User: An arginine sits on a helix of my target, a DUF5615 domain-containing protein from Alphaproteobacteria, with acidic residues close by. How does my nanobody meet it?

Target: MKFLVDAQLPPGLCDWLREKGHEAIHVRDLGEQVFTDIRIAQILEAEQSILLSKDEDFVTLRLPDRFAFLWLRCGNISNRGLAAWLELEWVSVERRLDAGARFITLR

Starting nanobody: QVQLQESGGGLVQPGGSLRLSCAASGSDFSAYAMGWYRQPPGKQREWVATIIKSGGTFYADSVKGRFAISRDNAKNTVYLQMNDLKPEDTAVYYCNARPFDDDSWGQGTQVTVSS

Structure prediction before any mutation:
């Protein structure tokens, strides 16, 4: 699967996803100066990638089914806490994405 | 924090080849994903290639098939073999070590592709 990691998430999450056998890129690494939510949505549609973000604005912006969205509702946790939390949930997340889920919320 | 030193940049004609090197020091090199990034003139830095700690390689579409990333853990060095170079590959190339919590950047090495 192919992921786009939003700006508020650590770039190292891309390498964590790659170790899980996925393609990933962080928004800061796309070579563009300014990213609006609308521009990010366009990139997601063009690349057929899954958004990884904490930002609830994409819940509405993805409707009706513009892109797949993994919404992280983890609050303020450390980057190590984020990695540990994702590791616990990841098998379930992958299974749901492979089964065709287009919107997943993790708490 | 890891310290990174790039080398191997230079002026090359279109169709030519260069090999970039990035020497790492300061911590366990084998524990990191290592990457190459580039900043073309007047543009933002963009991802080029990554080699993850398990050895898998990943490439931007613009360089796929022309560039090859590799690492030598015994020498704490990562390489970027660049073949079939094009004028649009002109950029400052940066090495990056990306532990999950933060990342480290080298100072960059200039690659200029011009006839």
């Amino acid at each position: 699967m192919k992921f786009l990691v939003d700006a508020q998430l650590p770039p190292g999450l891309c390498d964590w996803l790659r170790e899980k056998g996925h393609e990933a890129i962080h928004v800061r690494d796309l070579g563009e100066q300014v990213f609006t939510d609308i521009r990010i949505a366009q990139i997601l549609e063009a690349e057929q990638s899954i958004l990884l973000s904490k930002d609830e604005d994409f819940v509405t912006l993805r409707l009706p089914d513009r892109f797949a969205f993994l919404w992280l509702r983890c609050g303020n946790i450390s980057n190590r806490g984020l990695a540990a939390w994702l590791e616990l949930e990841w098998v379930s997340v992958e299974r749901r994405l492979d089964a065709g889920a287009r919107f997943i919320t993790l708490r | 924090q890891v310290q990174l030193q790039e080398s191997g940049g230079g002026l090359v004609q279109p169709g030519g080849s260069l090999r970039l090197s990035c020497a790492a020091s300061g911590s366990d090199f084998s524990a990191y994903a290592m990457g190459w990034y580039r900043q073309p003139p007047g543009k933002q830095r963009e991802w080029v290639a990554t080699i993850i700690k398990s050895g898998g390689t990943f490439y931007a579409d613009s360089v796929k098939g022309r560039f090859a990333i590799s690492r030598d853990n015994a020498k704490n060095t990562v390489y970027l073999q660049m073949n079939d170079l094009k004028p649009e590959d002109t950029a400052v190339y940066y090495c990056n070590a990306r532990p999950f919590d933060d990342d480290s950047w080298g100072q960059g090495t200039q690659v200029t592709v011009s006839s």

Expert: That is target R18, and binder W47, T50, I52 and F58 gather around it. The binder's CDR2 loop also hydrogen-bonds to target E19, while F100 in CDR3 lies against target P10, G12, L13, N79 and A83. Numbering is sequential along each chain and follows no antibody scheme. All structures and outcomes here are computed predictions, plausible but untested by experiment.

User: What does A33S+G56S+F58Y+D101V do to the binder?

Expert: It brings a large predicted loss against the starting design, our reference until something beats it. Originally, binder A33 touches target D15, F58 rests on target R18, D101 grazes target N79 and R80, and G56 has no steady partner. The variant cannot be placed reliably, and this round singles out none of the four replacements.

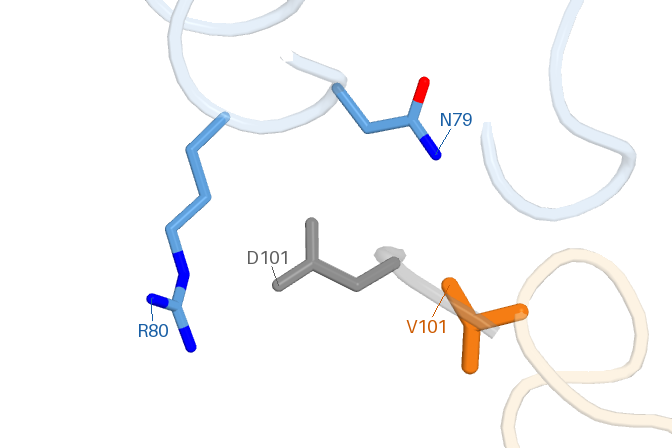
D101V overlaid on the reference pose near target N79 and R80, with the old side chain gray, the new one orange and target residues blue. Dashes in these pictures mark polar contacts in a single prediction; the discussion ignores those that don't recur across predictions.

User: What about G56R alone?

Expert: Predicted affinity is lower. This CDR2 glycine makes no lasting target contact, and with arginine the binding arrangement becomes uncertain, so the contacts do not explain the result.

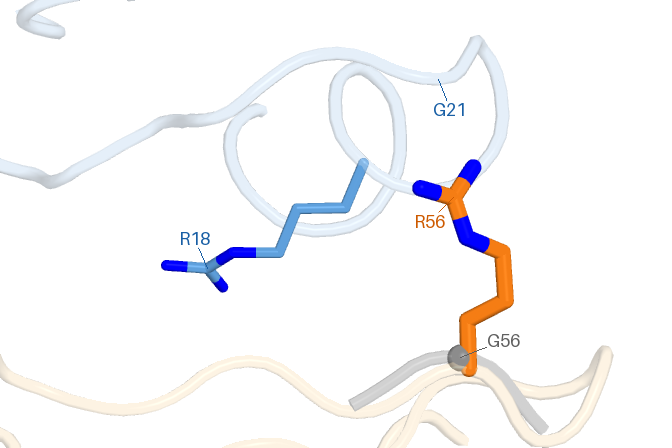
G56R with target R18 and G21.

User: And I52N+S54N+F58W+D103W?

Expert: The predicted loss is large. In the reference, binder I52 and F58 lie against target R18, S54 hydrogen-bonds to target E19, and D103 forms a salt bridge with target R28. All four interacting side chains change at once and no dependable pose emerges, so their shares cannot be separated.

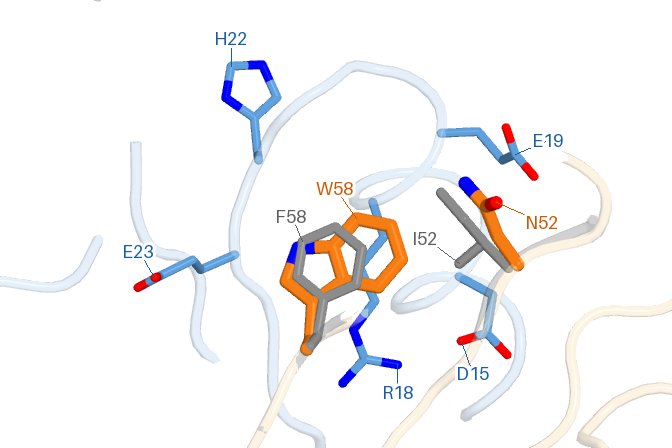
F58W and I52N overlaid on the reference pose, with target D15, R18, E19, H22 and E23.

User: How does I52R fare?

Expert: Predicted affinity is far lower. The isoleucine fits against target R18 and E19, whereas the variant has no clear placement. Arginine could in principle pair with E19, but it is probably too long here and brings positive charge close to R18.

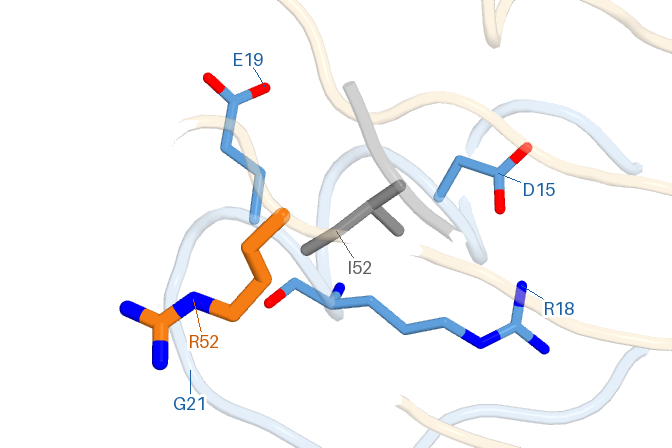
I52R with target D15, R18, E19 and G21.

User: What happens next door, with K53H?

Expert: A large predicted loss follows. Binder K53 leans on target E19 and also makes a backbone hydrogen bond to it. Histidine keeps the same backbone atoms, yet leaves the complex poorly defined. Perhaps its short, rigid ring cannot substitute for a flexible, positive side chain beside that glutamate.

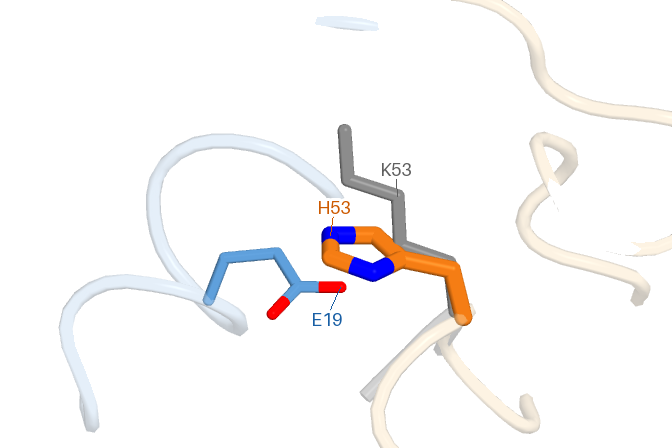
K53H overlaid on the reference pose beside target E19.

User: And S54P?

Expert: Predicted affinity falls steeply. Binder S54 hydrogen-bonds to target E19 through both backbone and side chain. Proline has neither an amide hydrogen nor a hydroxyl and also restricts the loop, which plausibly explains why no convincing pose remains.

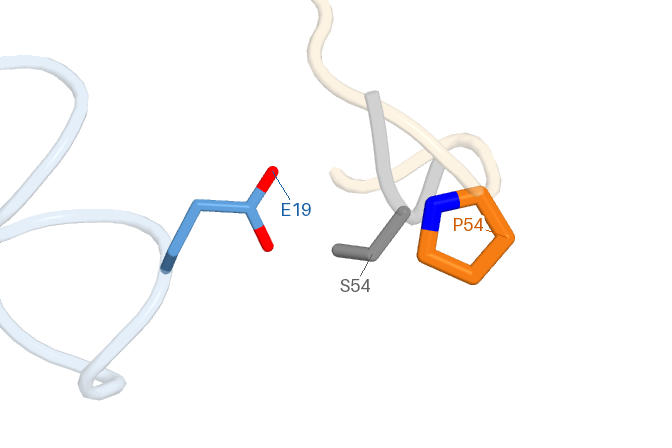
S54P overlaid on the reference pose next to target E19.

User: What does F58Y do by itself?

Expert: Predicted affinity is essentially unchanged, so the reference keeps F58. Tyrosine preserves the packing on target R18, hydrogen-bonds to its backbone and reaches target E23. Elsewhere, binder W47 gains contact with target D29, but binder R98 comes near the like charge of R18. These effects may cancel, and a new hydrogen bond often only repays the cost of shedding water.

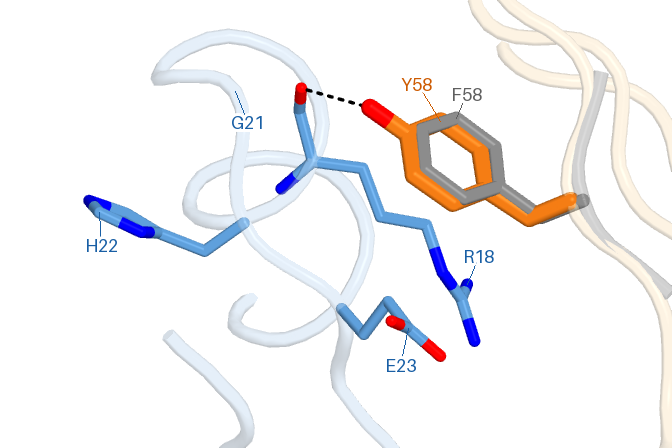
F58Y with target R18, G21, H22 and E23.

User: What comes of T50Y?

Expert: It causes a large predicted loss. Binder T50, in CDR2, both touches and hydrogen-bonds to target R18. The tyrosine variant finds no reliable fit, probably because the ring crowds the arginine and carries its hydroxyl too far out.

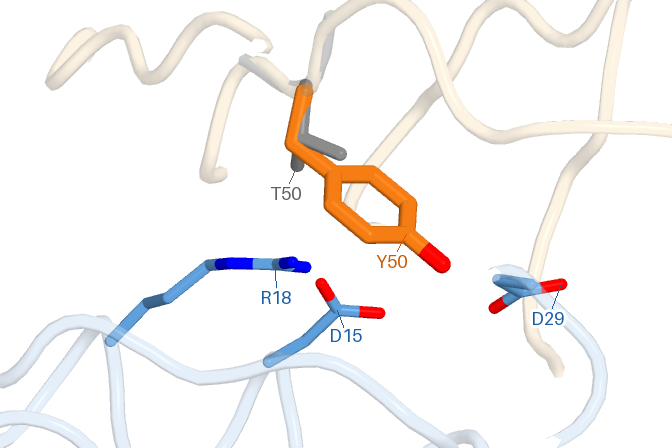
T50Y overlaid on the reference pose, with target D15, R18 and D29.

User: How about I52F?

Expert: Predicted affinity is much lower. The isoleucine's packing on target R18 and E19 gives way to an uncertain pose. Since hydrophobic phenylalanine fares like charged arginine, limited room is the likelier shared explanation.

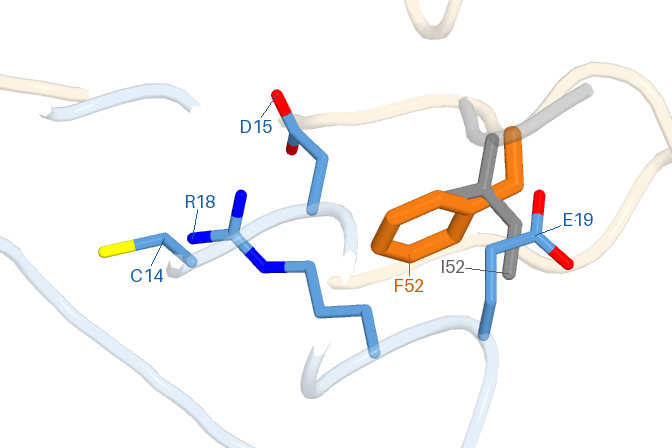
I52F overlaid on the reference pose, with target C14, D15, R18 and E19.

User: And F58W without other replacements?

Expert: This round gives a large predicted loss. Phenylalanine and tyrosine both lie against target R18, but tryptophan yields no trustworthy arrangement. The spot seems to accommodate a single ring better than a fused pair.

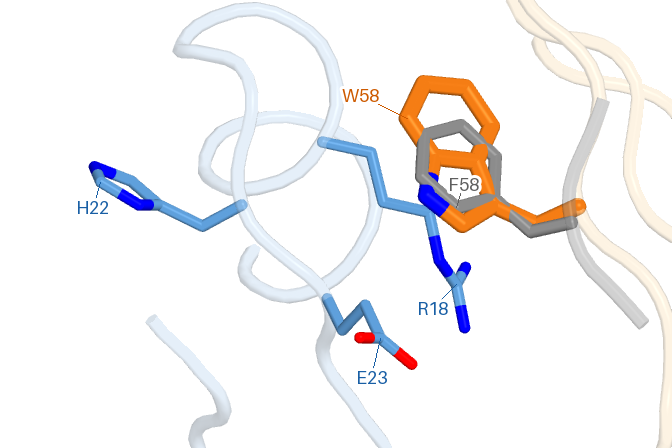
F58W with target R18, H22 and E23.

User: What is the result of T50D+I52G+S54D+D101Q?

Expert: Predicted affinity drops sharply, and the binder has no settled position. Glycine removes the side chain that meets target R18 and E19, while aspartate at 54 puts negative charge where serine bonds to E19. Either could hurt, as could altering the T50 bond to R18, but no replacement is isolated.

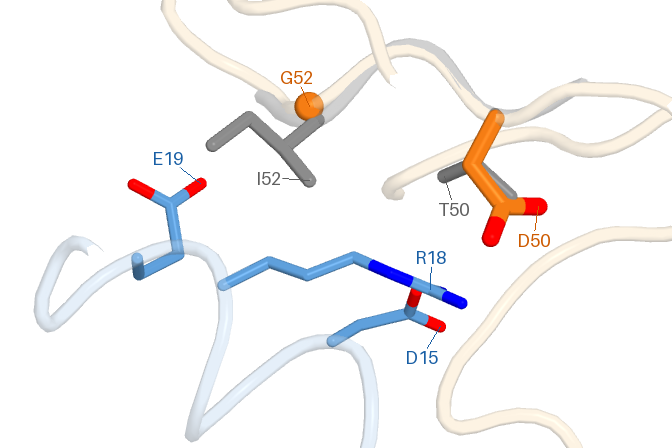
T50D and I52G overlaid on the reference pose, with target D15, R18 and E19.

User: What does A33S do alone?

Expert: It gives a predicted gain and becomes the reference. Like alanine, this CDR1 serine rests against target D15, and binder F58 now also reaches target E23. A small polar group may suit the aspartate better, although no new hydrogen bond appears. The first round included this same replacement, which shows how a combination can hide a useful change.

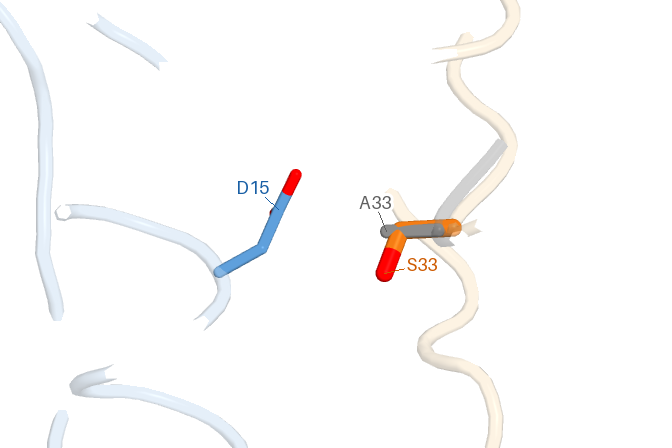
A33S beside target D15.

User: What about P99T on that background?

Expert: Predicted affinity is higher, and P99T joins A33S in the reference. The CDR3 proline has no steady partner, and threonine only brushes target G12. Nearby, binder F100 gains a backbone hydrogen bond to target N79, while binder R98 loses its salt bridge with target D29. Removing proline may let the loop settle differently.

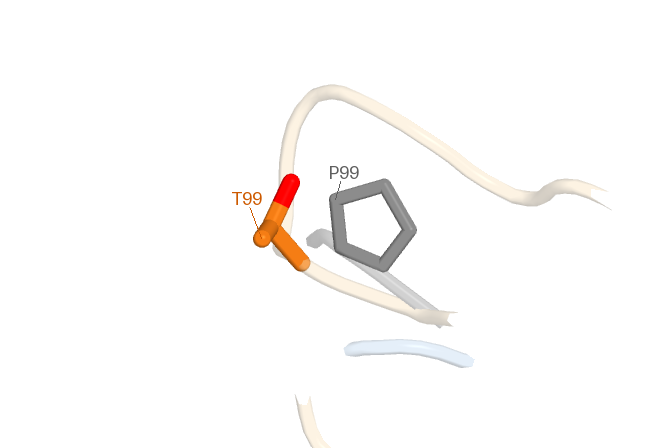
P99T, with no target residue close enough to be drawn.

User: How does R98G compare?

Expert: Predicted affinity holds about level, and the reference retains R98. Glycine gives up the arginine's packing on target P11 and G12, and the bond from binder F100 to target N79 disappears too. Neither interaction therefore looks essential.

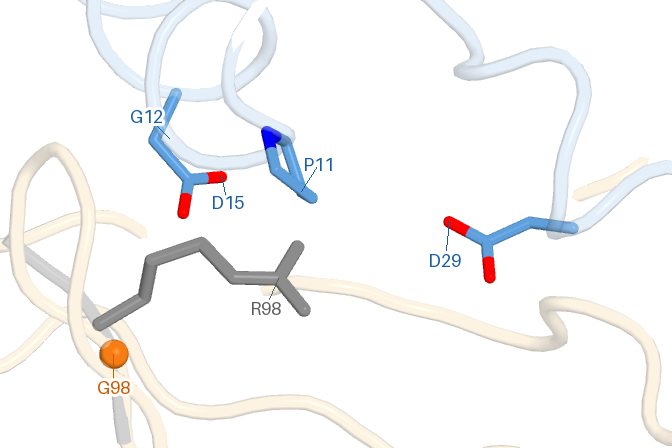
R98G with target P11, G12, D15 and D29.

User: And F100N?

Expert: The result is a large predicted loss. In the reference, binder F100 nestles among target P10, G12, L13, W16, N79 and A83, a mostly nonpolar patch. Small, polar asparagine probably cannot fill that space or bury it as favorably, and the variant has no reliable docking position.

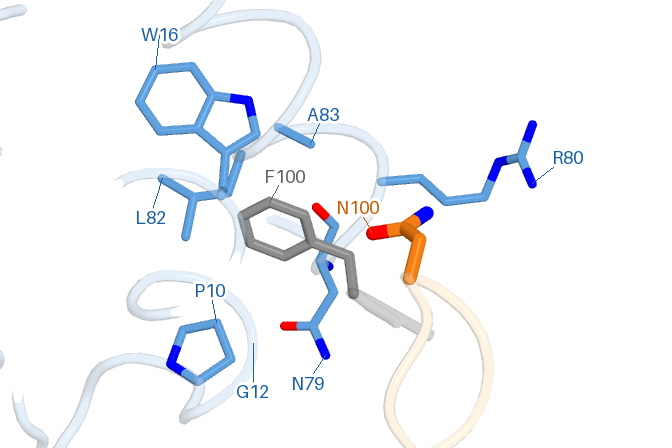
F100N overlaid on the reference pose, with target P10, G12, W16, N79, R80, L82 and A83.

User: What does R98F do?

Expert: Predicted affinity is far lower. The arginine lies along target P11 and G12, whereas phenylalanine leaves the pose unresolved. Because glycine is tolerated, the trouble is more likely an awkward, rigid ring than the missing charge.

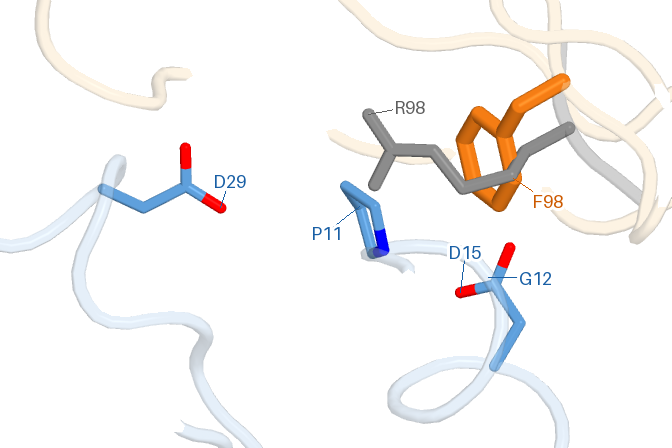
R98F with target P11, G12, D15 and D29.

User: How does S33D+K53S+S54Y+D101G turn out?

Expert: It produces a large predicted loss, with no well-defined complex. Binder S33 touches target D15, so aspartate there may be repelled. The replacements at 53 and 54 also alter two residues that hold target E19. These are reasonable suspects, but their effects are entangled.

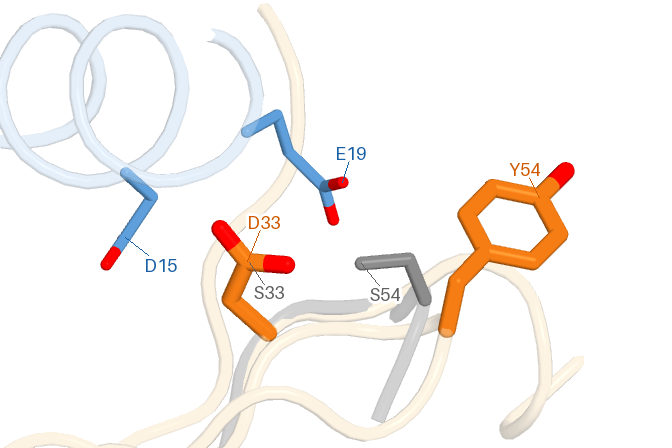
S54Y and S33D overlaid on the reference pose, with target D15 and E19.

User: And I52T+G56R+T57I+D101V?

Expert: This is a predicted gain, and all four enter the reference. Binder T52, compact and branched like isoleucine, keeps the packing on target R18 and E19 and adds a hydrogen bond to E19. Where glycine has no steady contact, R56 lies against target E19 and G21 and bonds to the E19 backbone. V101 packs against target N79 and R80, which aspartate only grazes, while position 57 still has no regular partner.

Elsewhere, binder R98 forms a salt bridge with target D15 and F58 reaches target H22, though binder K53 and F100 lose their backbone hydrogen bonds. No single replacement earns the credit. G56R alone gives a predicted loss in the starting design, so its effect apparently depends on the surrounding residues.

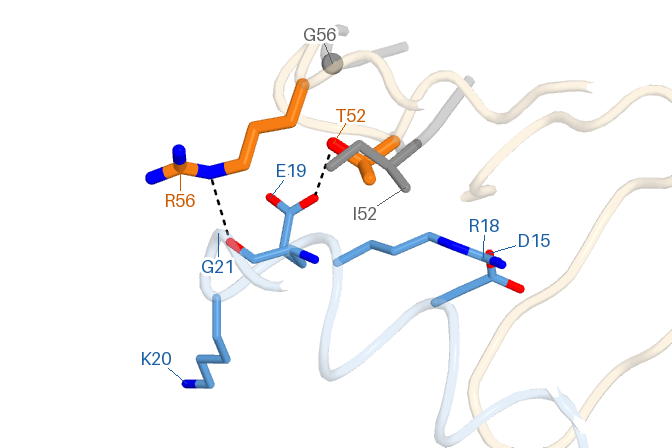
I52T and G56R with target D15, R18, E19, K20 and G21.

User: Which design is best overall?

Expert: The current reference, carrying A33S+I52T+G56R+T57I+P99T+D101V. Its predicted affinity is far higher than the starting design's, and its interface is modelled with confidence.

Final nanobody: QVQLQESGGGLVQPGGSLRLSCAASGSDFSAYSMGWYRQPPGKQREWVATITKSGRIFYADSVKGRFAISRDNAKNTVYLQMNDLKPEDTAVYYCNARTFVDDSWGQGTQVTVSS

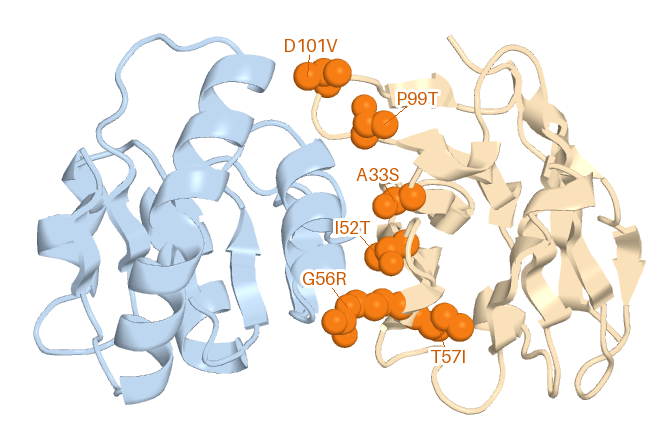
The whole final complex, with the target pale blue, the binder pale orange and side chains that differ from the start as orange spheres.

User: So what does this target want from a binder?

Expert: The predictions favor a close fit around target R18 and E19. On the binder, that means threonine at 50, a compact branched residue at 52, lysine at 53, serine at 54 for its hydrogen bonds, and phenylalanine or tyrosine at 58. Serine at 33 suits target D15.

The other anchor is binder F100, whose hydrophobic ring ends up among target P10, L13, W16, L82, A83 and L86. Beside it, threonine is preferred to proline at 99. Framework Y37, Q44, R45 and W47 contact the target loop from D29 to E32, but their preferences are untested. Binder T52, R56, I57 and V101 are supported only as a set.

The predictions disfavor bulky side chains at binder positions 50 and 52, histidine at 53, proline at 54, tryptophan at 58, phenylalanine at 98 and a small polar residue at 100.